Substitutions in a minibinder against a Streptomyces HNH endonuclease family protein

The target is an HNH endonuclease family protein from Streptomyces, possibly a single domain of it.

Target sequence: MISQPGREGARGAVGKNLDRTVGGHVDEDRRVGPSASHGELVDAEKRYRARGRERRDGQDVVQDDQCRAVSGTWYSEYDGLTIYSASRIDIDHVVPLKEAWRSGASQWTTPERRAFANDLVDSQLIAVSAGSNRGKGDKDPGNWKPPLQSYRCAYSRAWISVKATYRLTANPAEAEALSGMLDTCDV

Starting binder: MREFRLSKEVKAKFKTEEEAEEFLRLARRFLRSGSNRDYRKFAKKGLKHGVLPEVKGNRIPSVVPSA

Predicted starting complex, target first:
């Protein structure tokens, strides 16, 4: 049965009323370390969300009885490639989980990190070519940007939106790179 | 458009009140237009001062309604 989950933790902290900004480095003052994961529940929700994103981001997508894409056509916004095989599509976290850890998620509760990893509502999840996803890895904009220049405005906006929503920080090189990519927004 | 102000934490990121007011003006302009050009100006100003300017729906979390 398809889960229609609410979002826990960090979603409630979405910059409402604006006293908390990512650039202000306002921390959630919660004392939590990593807790034991309920990995099978998280994995199932992650797969469900990934399959929904494959369907949404593709064209003429056919799914099997477990909602896995078996055929379809995808346009990879990172590199402009058209992909015809579901096996060559990855569902990318625009802000990688490791980058989130480096920029503030290490201070979150486990439910908050889970909400970040599984968020379909924000710009965080996108279907892209496996090749570009591999090249990006866990890099920030100071170290990688989409090869397709026409996507860089949208990419920088998505990056900023996700980090602001989750109150993550940006280092100076990252901010400079984001500012540069925003120059493609003038069209 | 609803009147807004910057939160204390965000306002503190700017060296002068004039710079903070310019950031708020850019935020309001983007909220009104929704254009990429206005987003660019708003976002670059925020990034220059260490502010990640989020927009979610019709709200800009870095601003609050005037009291």

All structures and binding effects described here are predictions, and nothing has been measured.

Trial 1 makes Lys13Asn, Ser62Ile and Val63Tyr in the binder, and predicted binding is essentially unchanged. Positions 13 and 62 have no steady target contact. In a shifted pose, binder Tyr63 and Pro65 meet target Arg167 and Thr169 respectively, while binder Lys44 stops packing against target Ser179. The starting design remains the running best.

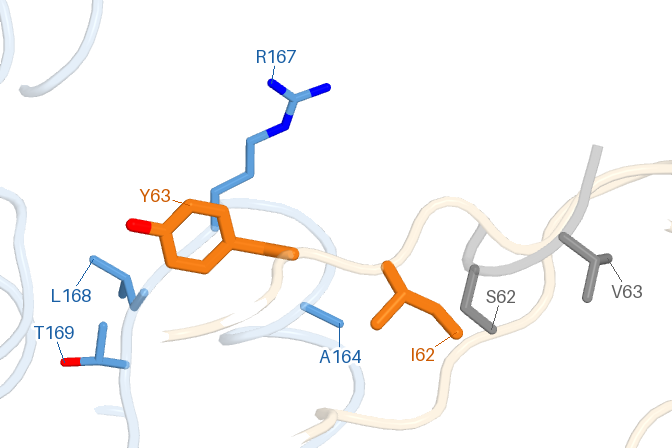
Val63Tyr and Ser62Ile with target Ala164, Arg167, Leu168 and Thr169; old side chains are gray, new ones orange and target residues blue. In every panel, a dashed line is a polar contact in that particular model; some don't hold up in repeat predictions, and the text doesn't count them.

Trial 2, Ala43Arg with Ser62Gln, is predicted to weaken binding greatly. Ala43, on the binder's third helix, rests against target Leu182, and a long, charged arginine probably fits poorly there. That is only an inference, since the variant cannot be placed reliably on the target.

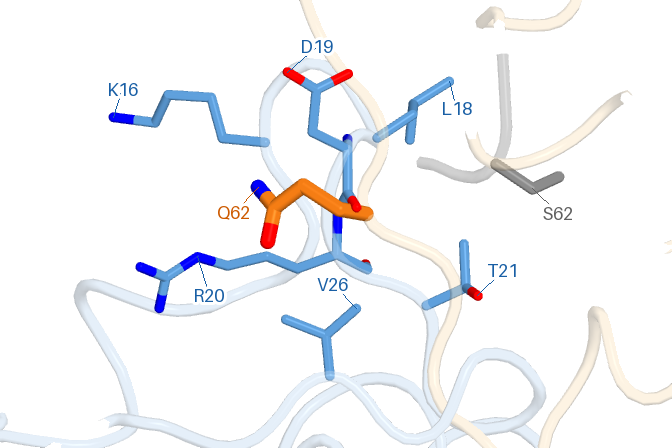
Ser62Gln, overlaid on the earlier pose, with target Lys16, Leu18, Asp19 and Arg20.

Trial 3 combines Ser62Trp and Val64Gly, leaving predicted binding about the same. The pose shifts, but neither position in the binder's second strand holds a target contact before or after.

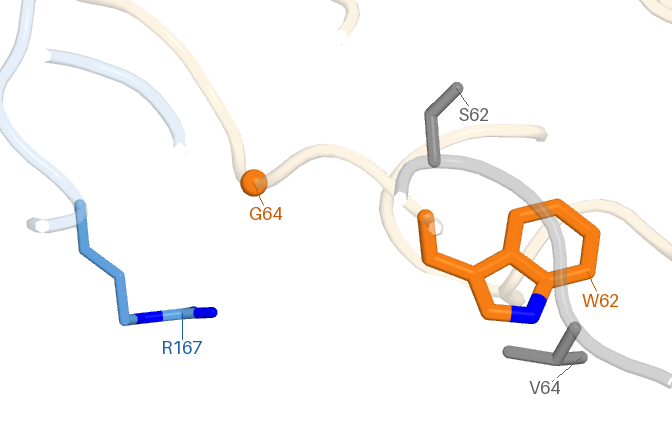
Val64Gly and Ser62Trp with target Arg167.

In trial 4, with Glu54Gln and Arg59Tyr, predicted binding is improved. Glu54, in the binder's first strand, lies against target Ala164 and hydrogen-bonds to Thr165. Glutamine keeps both contacts and adds hydrogen bonds to the side chain and backbone of target Ser161, plausibly because its amide can donate hydrogen bonds where a carboxylate only accepts them. Binder Asn36 also reaches target Cys153. Loop position 59 makes no steady contact, though its effect cannot be separated out. Both substitutions enter the running best.

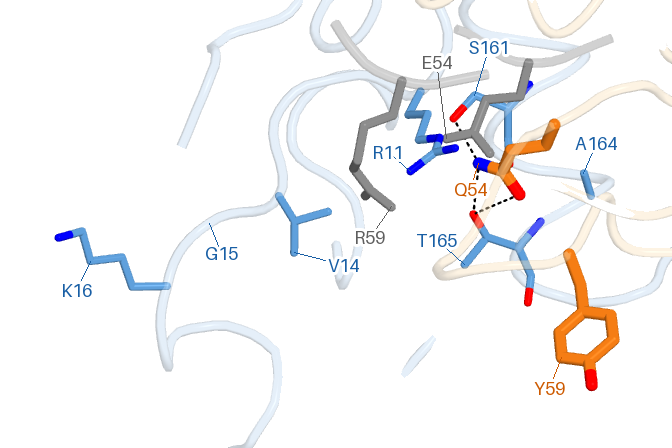
Glu54Gln and Arg59Tyr with target residues including Ser161, Ala164 and Thr165.

Trial 5 tries Ala43Gly and Ser66Ala, with little effect on predicted binding. Glycine only grazes target Leu182, so shrinking this side chain seems tolerable. Binder Asn36 trades its contacts with target Cys153 and Arg157 for a hydrogen bond to the Cys185 backbone, and position 66 in the binder's tail stays unengaged.

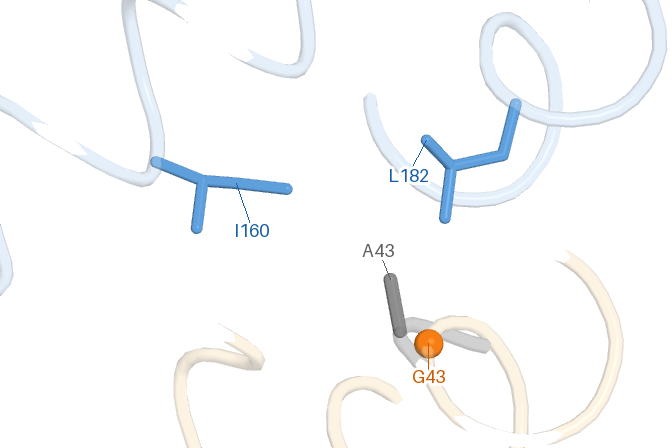
Ala43Gly with target Ile160 and Leu182.

Trial 6 introduces Lys13Arg and Pro61Leu, and predicted binding holds level. Neither position engages the target, and binder Pro53 loses its contact with target Ile160 at no evident cost.

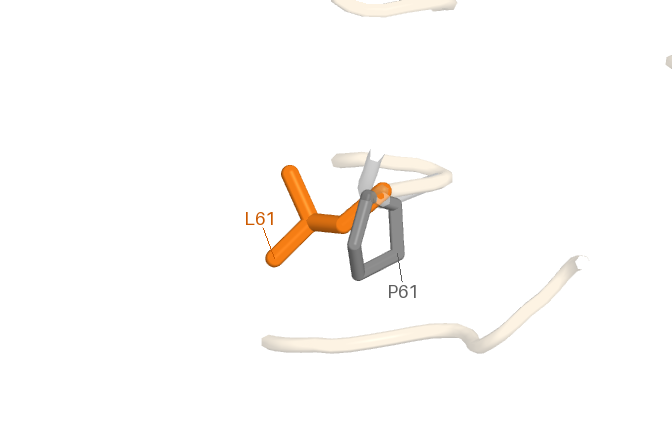
Pro61Leu, with no target residue near enough to draw.

Trial 7, with Phe4Tyr, Pro65Val and Ser66Ala, is about as likely to bind as the running best, by the model. Valine gives up the proline's contact with target Ala170, while positions 4 and 66 stay free. The shifted binder gains packing on target Ile160, Ser161 and Ala164 but loses contacts at Cys153, Arg157 and Asp186, which may balance out.

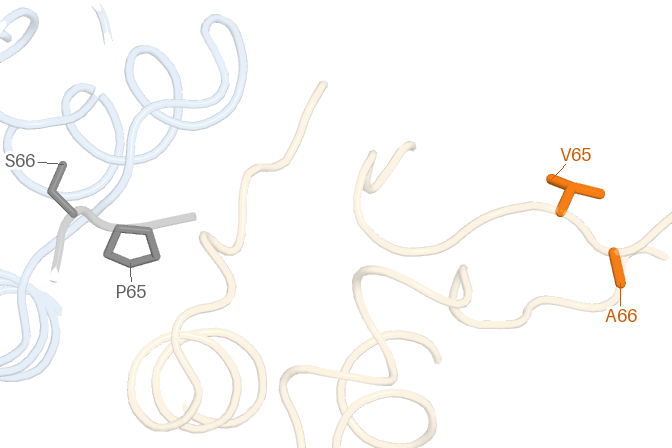
Pro65Val and Ser66Ala, with no target residue within drawing range.

Trial 8 makes Leu31Ser, Ala43Phe and Ala67Ser, and predicted binding is sharply reduced. No dependable pose emerges. Beforehand, binder Leu31 has no steady contact and Ala67 only brushes target Pro172, so crowding between the new phenylalanine and target Leu182 is a reasonable suspect. As arginine also fares badly at position 43, size may matter more than charge.

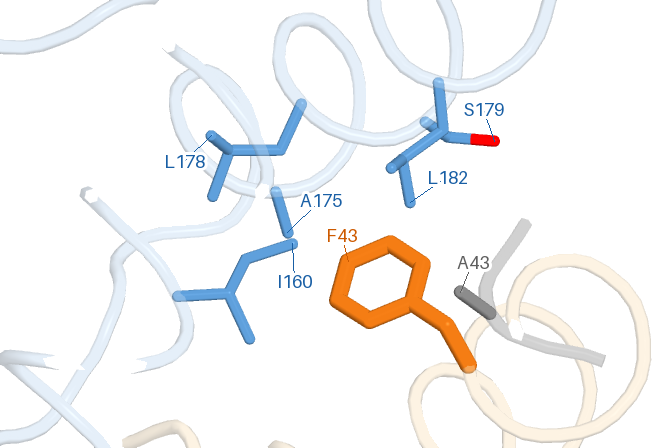
Ala43Phe with target Ile160, Ala175, Leu178, Ser179 and Leu182.

Trial 9 pairs Tyr39Phe with the reversion Gln54Glu and is much less likely to bind, by the model. Glutamate still touches target Ser161 and Ala164, but the hydrogen bonds to Ser161 and Thr165 are gone. Binder Phe39 packs against target Arg157 and Leu182 as tyrosine does. The contacts point toward position 54, although the missing tyrosine hydroxyl could contribute.

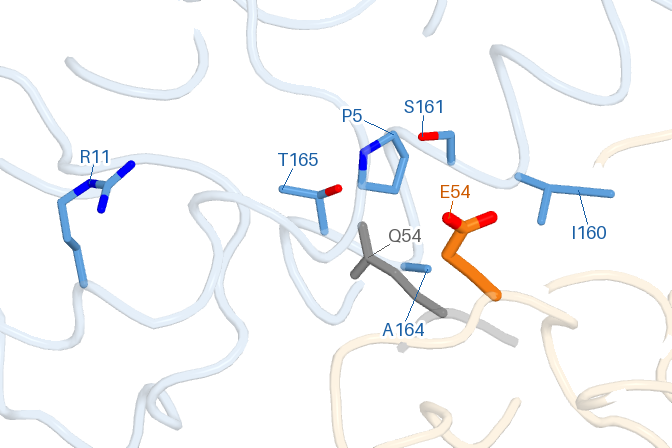
Gln54Glu with target residues including Ser161, Ala164 and Thr165.

Trial 10 brings Lys44Met, Val63Lys and Pro65Ser, and predicted binding falls steeply. Lys44, on the binder's third helix, forms a salt bridge with target Asp183 and hydrogen bonds with Ser179. Methionine lacks the charged amine and keeps only the packing against target Leu182. Binder Leu47 also lets go of target Ala175, Leu178 and Ser179, and positions 63 and 65 lose touch with the target, so the cost may be shared.

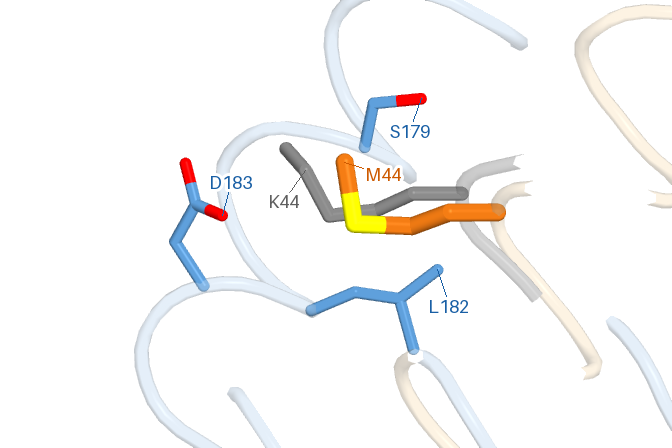
Lys44Met with target Ser179, Leu182 and Asp183.

With Leu31Arg and Ser66Ala in trial 11, predicted binding is about unchanged. Neither position, in the binder's second helix and tail respectively, makes a steady contact, and binder Pro53 slips off target Ile160. The running best is still the trial 4 design.

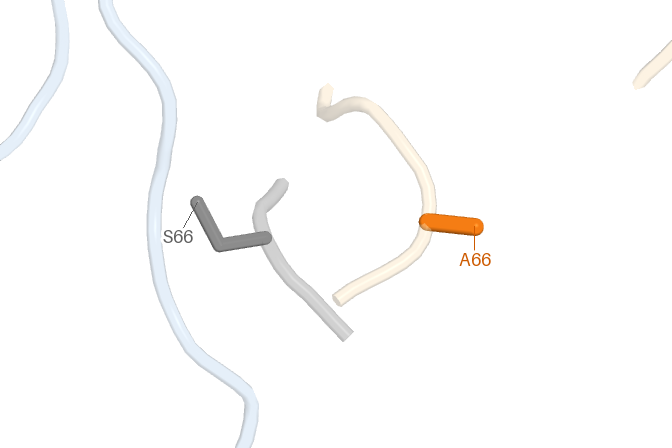
Ser66Ala, with no target residue close enough to show.

Trial 12, comprising Phe30Tyr, Gly34Ala and Arg37Leu, is predicted to weaken binding markedly. The binder adopts a different pose. Position 30 exchanges a light touch on target Arg157 for a hydrogen bond to the Leu168 backbone, and binder Ala34 grazes target Ala170. Leucine at 37 removes a positive charge near target Asp186. A new hydrogen bond evidently need not mean a better interface.

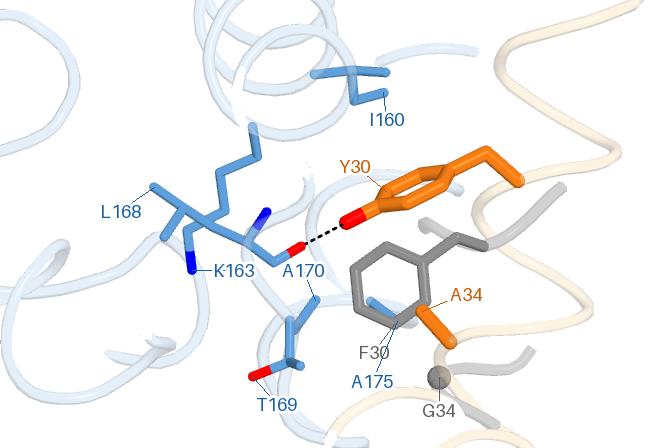
Phe30Tyr and Gly34Ala with target residues including Lys163, Leu168 and Ala170.

Trial 13 makes Asn36Tyr, Pro53Tyr and Ser66Thr, and predicted binding is greatly reduced. In the running best, binder Asn36 sits against target Cys153 and Cys185 and hydrogen-bonds to Arg157, while binder Pro53 meets target Ile160. Bulky rings may not fit these sites, but without a trustworthy pose the cause stays open.

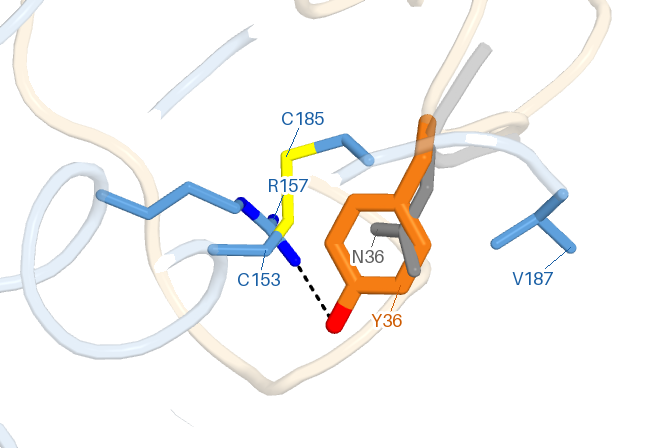
Asn36Tyr with target Cys153, Arg157, Cys185 and Val187.

Trial 14, Ser33Arg with Ala43Lys, gives a design far less likely to bind, by the model. Again the binder cannot be placed with confidence. Its Ser33 has no steady contact to lose, and the result fits the idea that a large residue at 43 lacks room beside target Leu182.

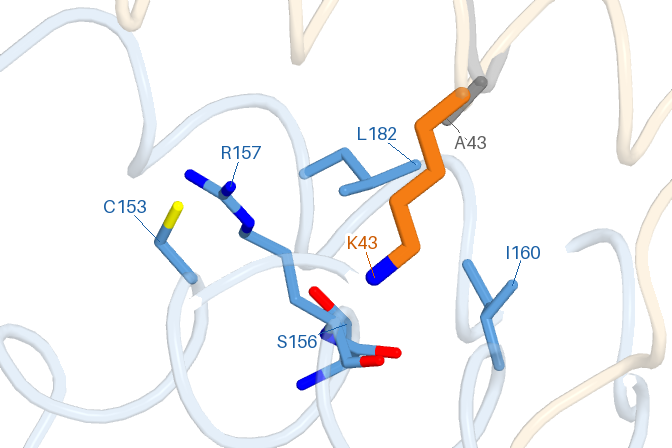
Ala43Lys, overlaid on the earlier pose, with target residues including Arg157, Ile160 and Leu182.

Trial 15 combines Leu31Arg, the reversion Tyr59Arg and Ser66Ala, and is predicted to strengthen binding greatly. The pose shifts, and binder Ala66 forms a backbone-to-backbone hydrogen bond with target Ala170. Binder Phe30, Leu52 and Gln54 gain packing against target Arg157, Ala164 and Thr165 respectively. Only Tyr59Arg distinguishes this variant from trial 11, so it makes the difference in this background. Yet neither 59 nor 31 touches the target steadily, and the contacts do not explain how it acts. All three substitutions pass into the running best.

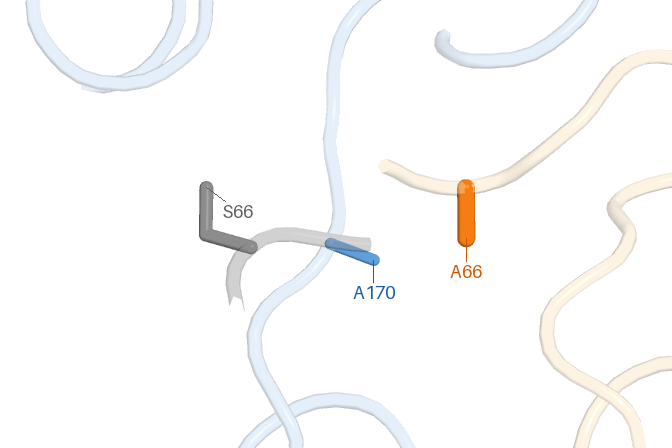
Ser66Ala with target Ala170.

Trial 16 tries Leu47Phe, Val55Ala and Val64Met, and predicted binding drops a long way. Phenylalanine stays on the target's hydrophobic patch around Ile160 and Leu178, trading Ala175 for Leu182, while binder Lys44 loses its hold on target Ser179 and Leu182. Alanine at 55 loses the valine's packing against target Arg157 and its backbone hydrogen bond to Ser161. Methionine at 64 leaves target Ala164 and Arg167. Any of these losses could matter.

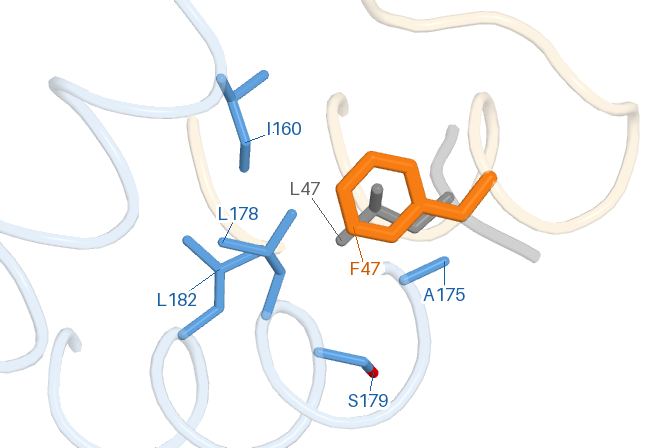
Leu47Phe with target Ile160, Ala175, Leu178, Ser179 and Leu182.

Trial 17 makes Leu47Met, Pro53Ile and Ala67Thr, and predicted binding stays about level, so none is kept. Flexible methionine preserves leucine's contacts with target Ile160, Ala175, Leu178 and Ser179, while binder Ile53 and Thr67 touch the target only lightly. Binder Lys44 again loses its hydrogen bonds to target Ser179, suggesting that they are dispensable.

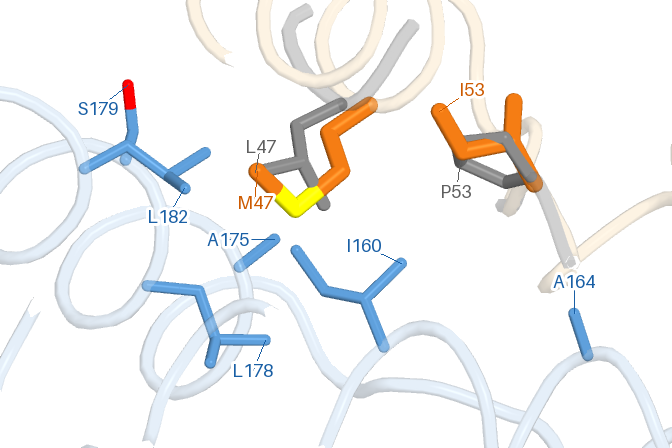
Leu47Met and Pro53Ile with target residues including Ile160, Ala164, Ala175 and Leu178.

The best design overall comes from trial 15. It differs from the start by Leu31Arg, Glu54Gln and Ser66Ala, has a confidently modelled interface, and is far more likely to bind, by the model.

Final binder: MREFRLSKEVKAKFKTEEEAEEFLRLARRFRRSGSNRDYRKFAKKGLKHGVLPQVKGNRIPSVVPAA

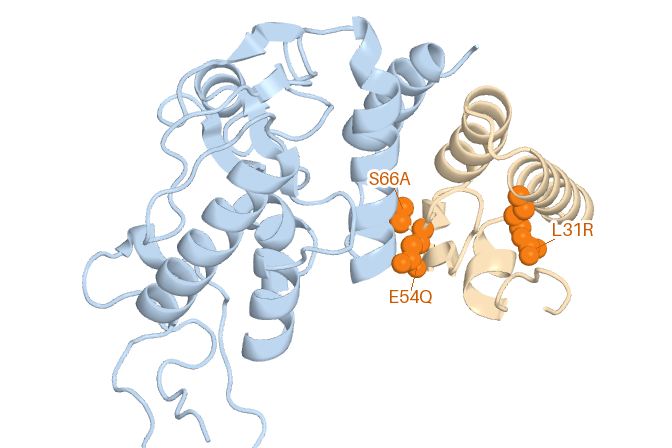
The final complex, with the target pale blue, the binder pale orange and side chains that differ from the start as orange spheres.

The predictions favor a binder that lays a helix across target Ile160, Leu178 and Leu182. On that helix they favor alanine or glycine at 43, leucine or methionine at 47, tyrosine at 39 and a compact, polar asparagine at 36. Positive side chains at binder positions 37, 40 and 44 complement target Asp183 and Asp186.

Beside the helix, the favored binder packs Leu52, Val55 and Val64 along the target stretch from Arg157 to Ala170, offers a neutral amide at 54 to target Thr165, and bonds its tail backbone to target Ala170. With Arg31 and Ala66 in the binder, arginine is preferred over tyrosine at 59, despite making no steady contact.

The clearest thing to avoid is bulk at binder position 43. Removing the charge at 37 or 44, restoring it at 54, placing aromatic rings at 36, 47 or 53, and trimming Val55 also accompany large predicted losses, although each is seen only alongside other substitutions.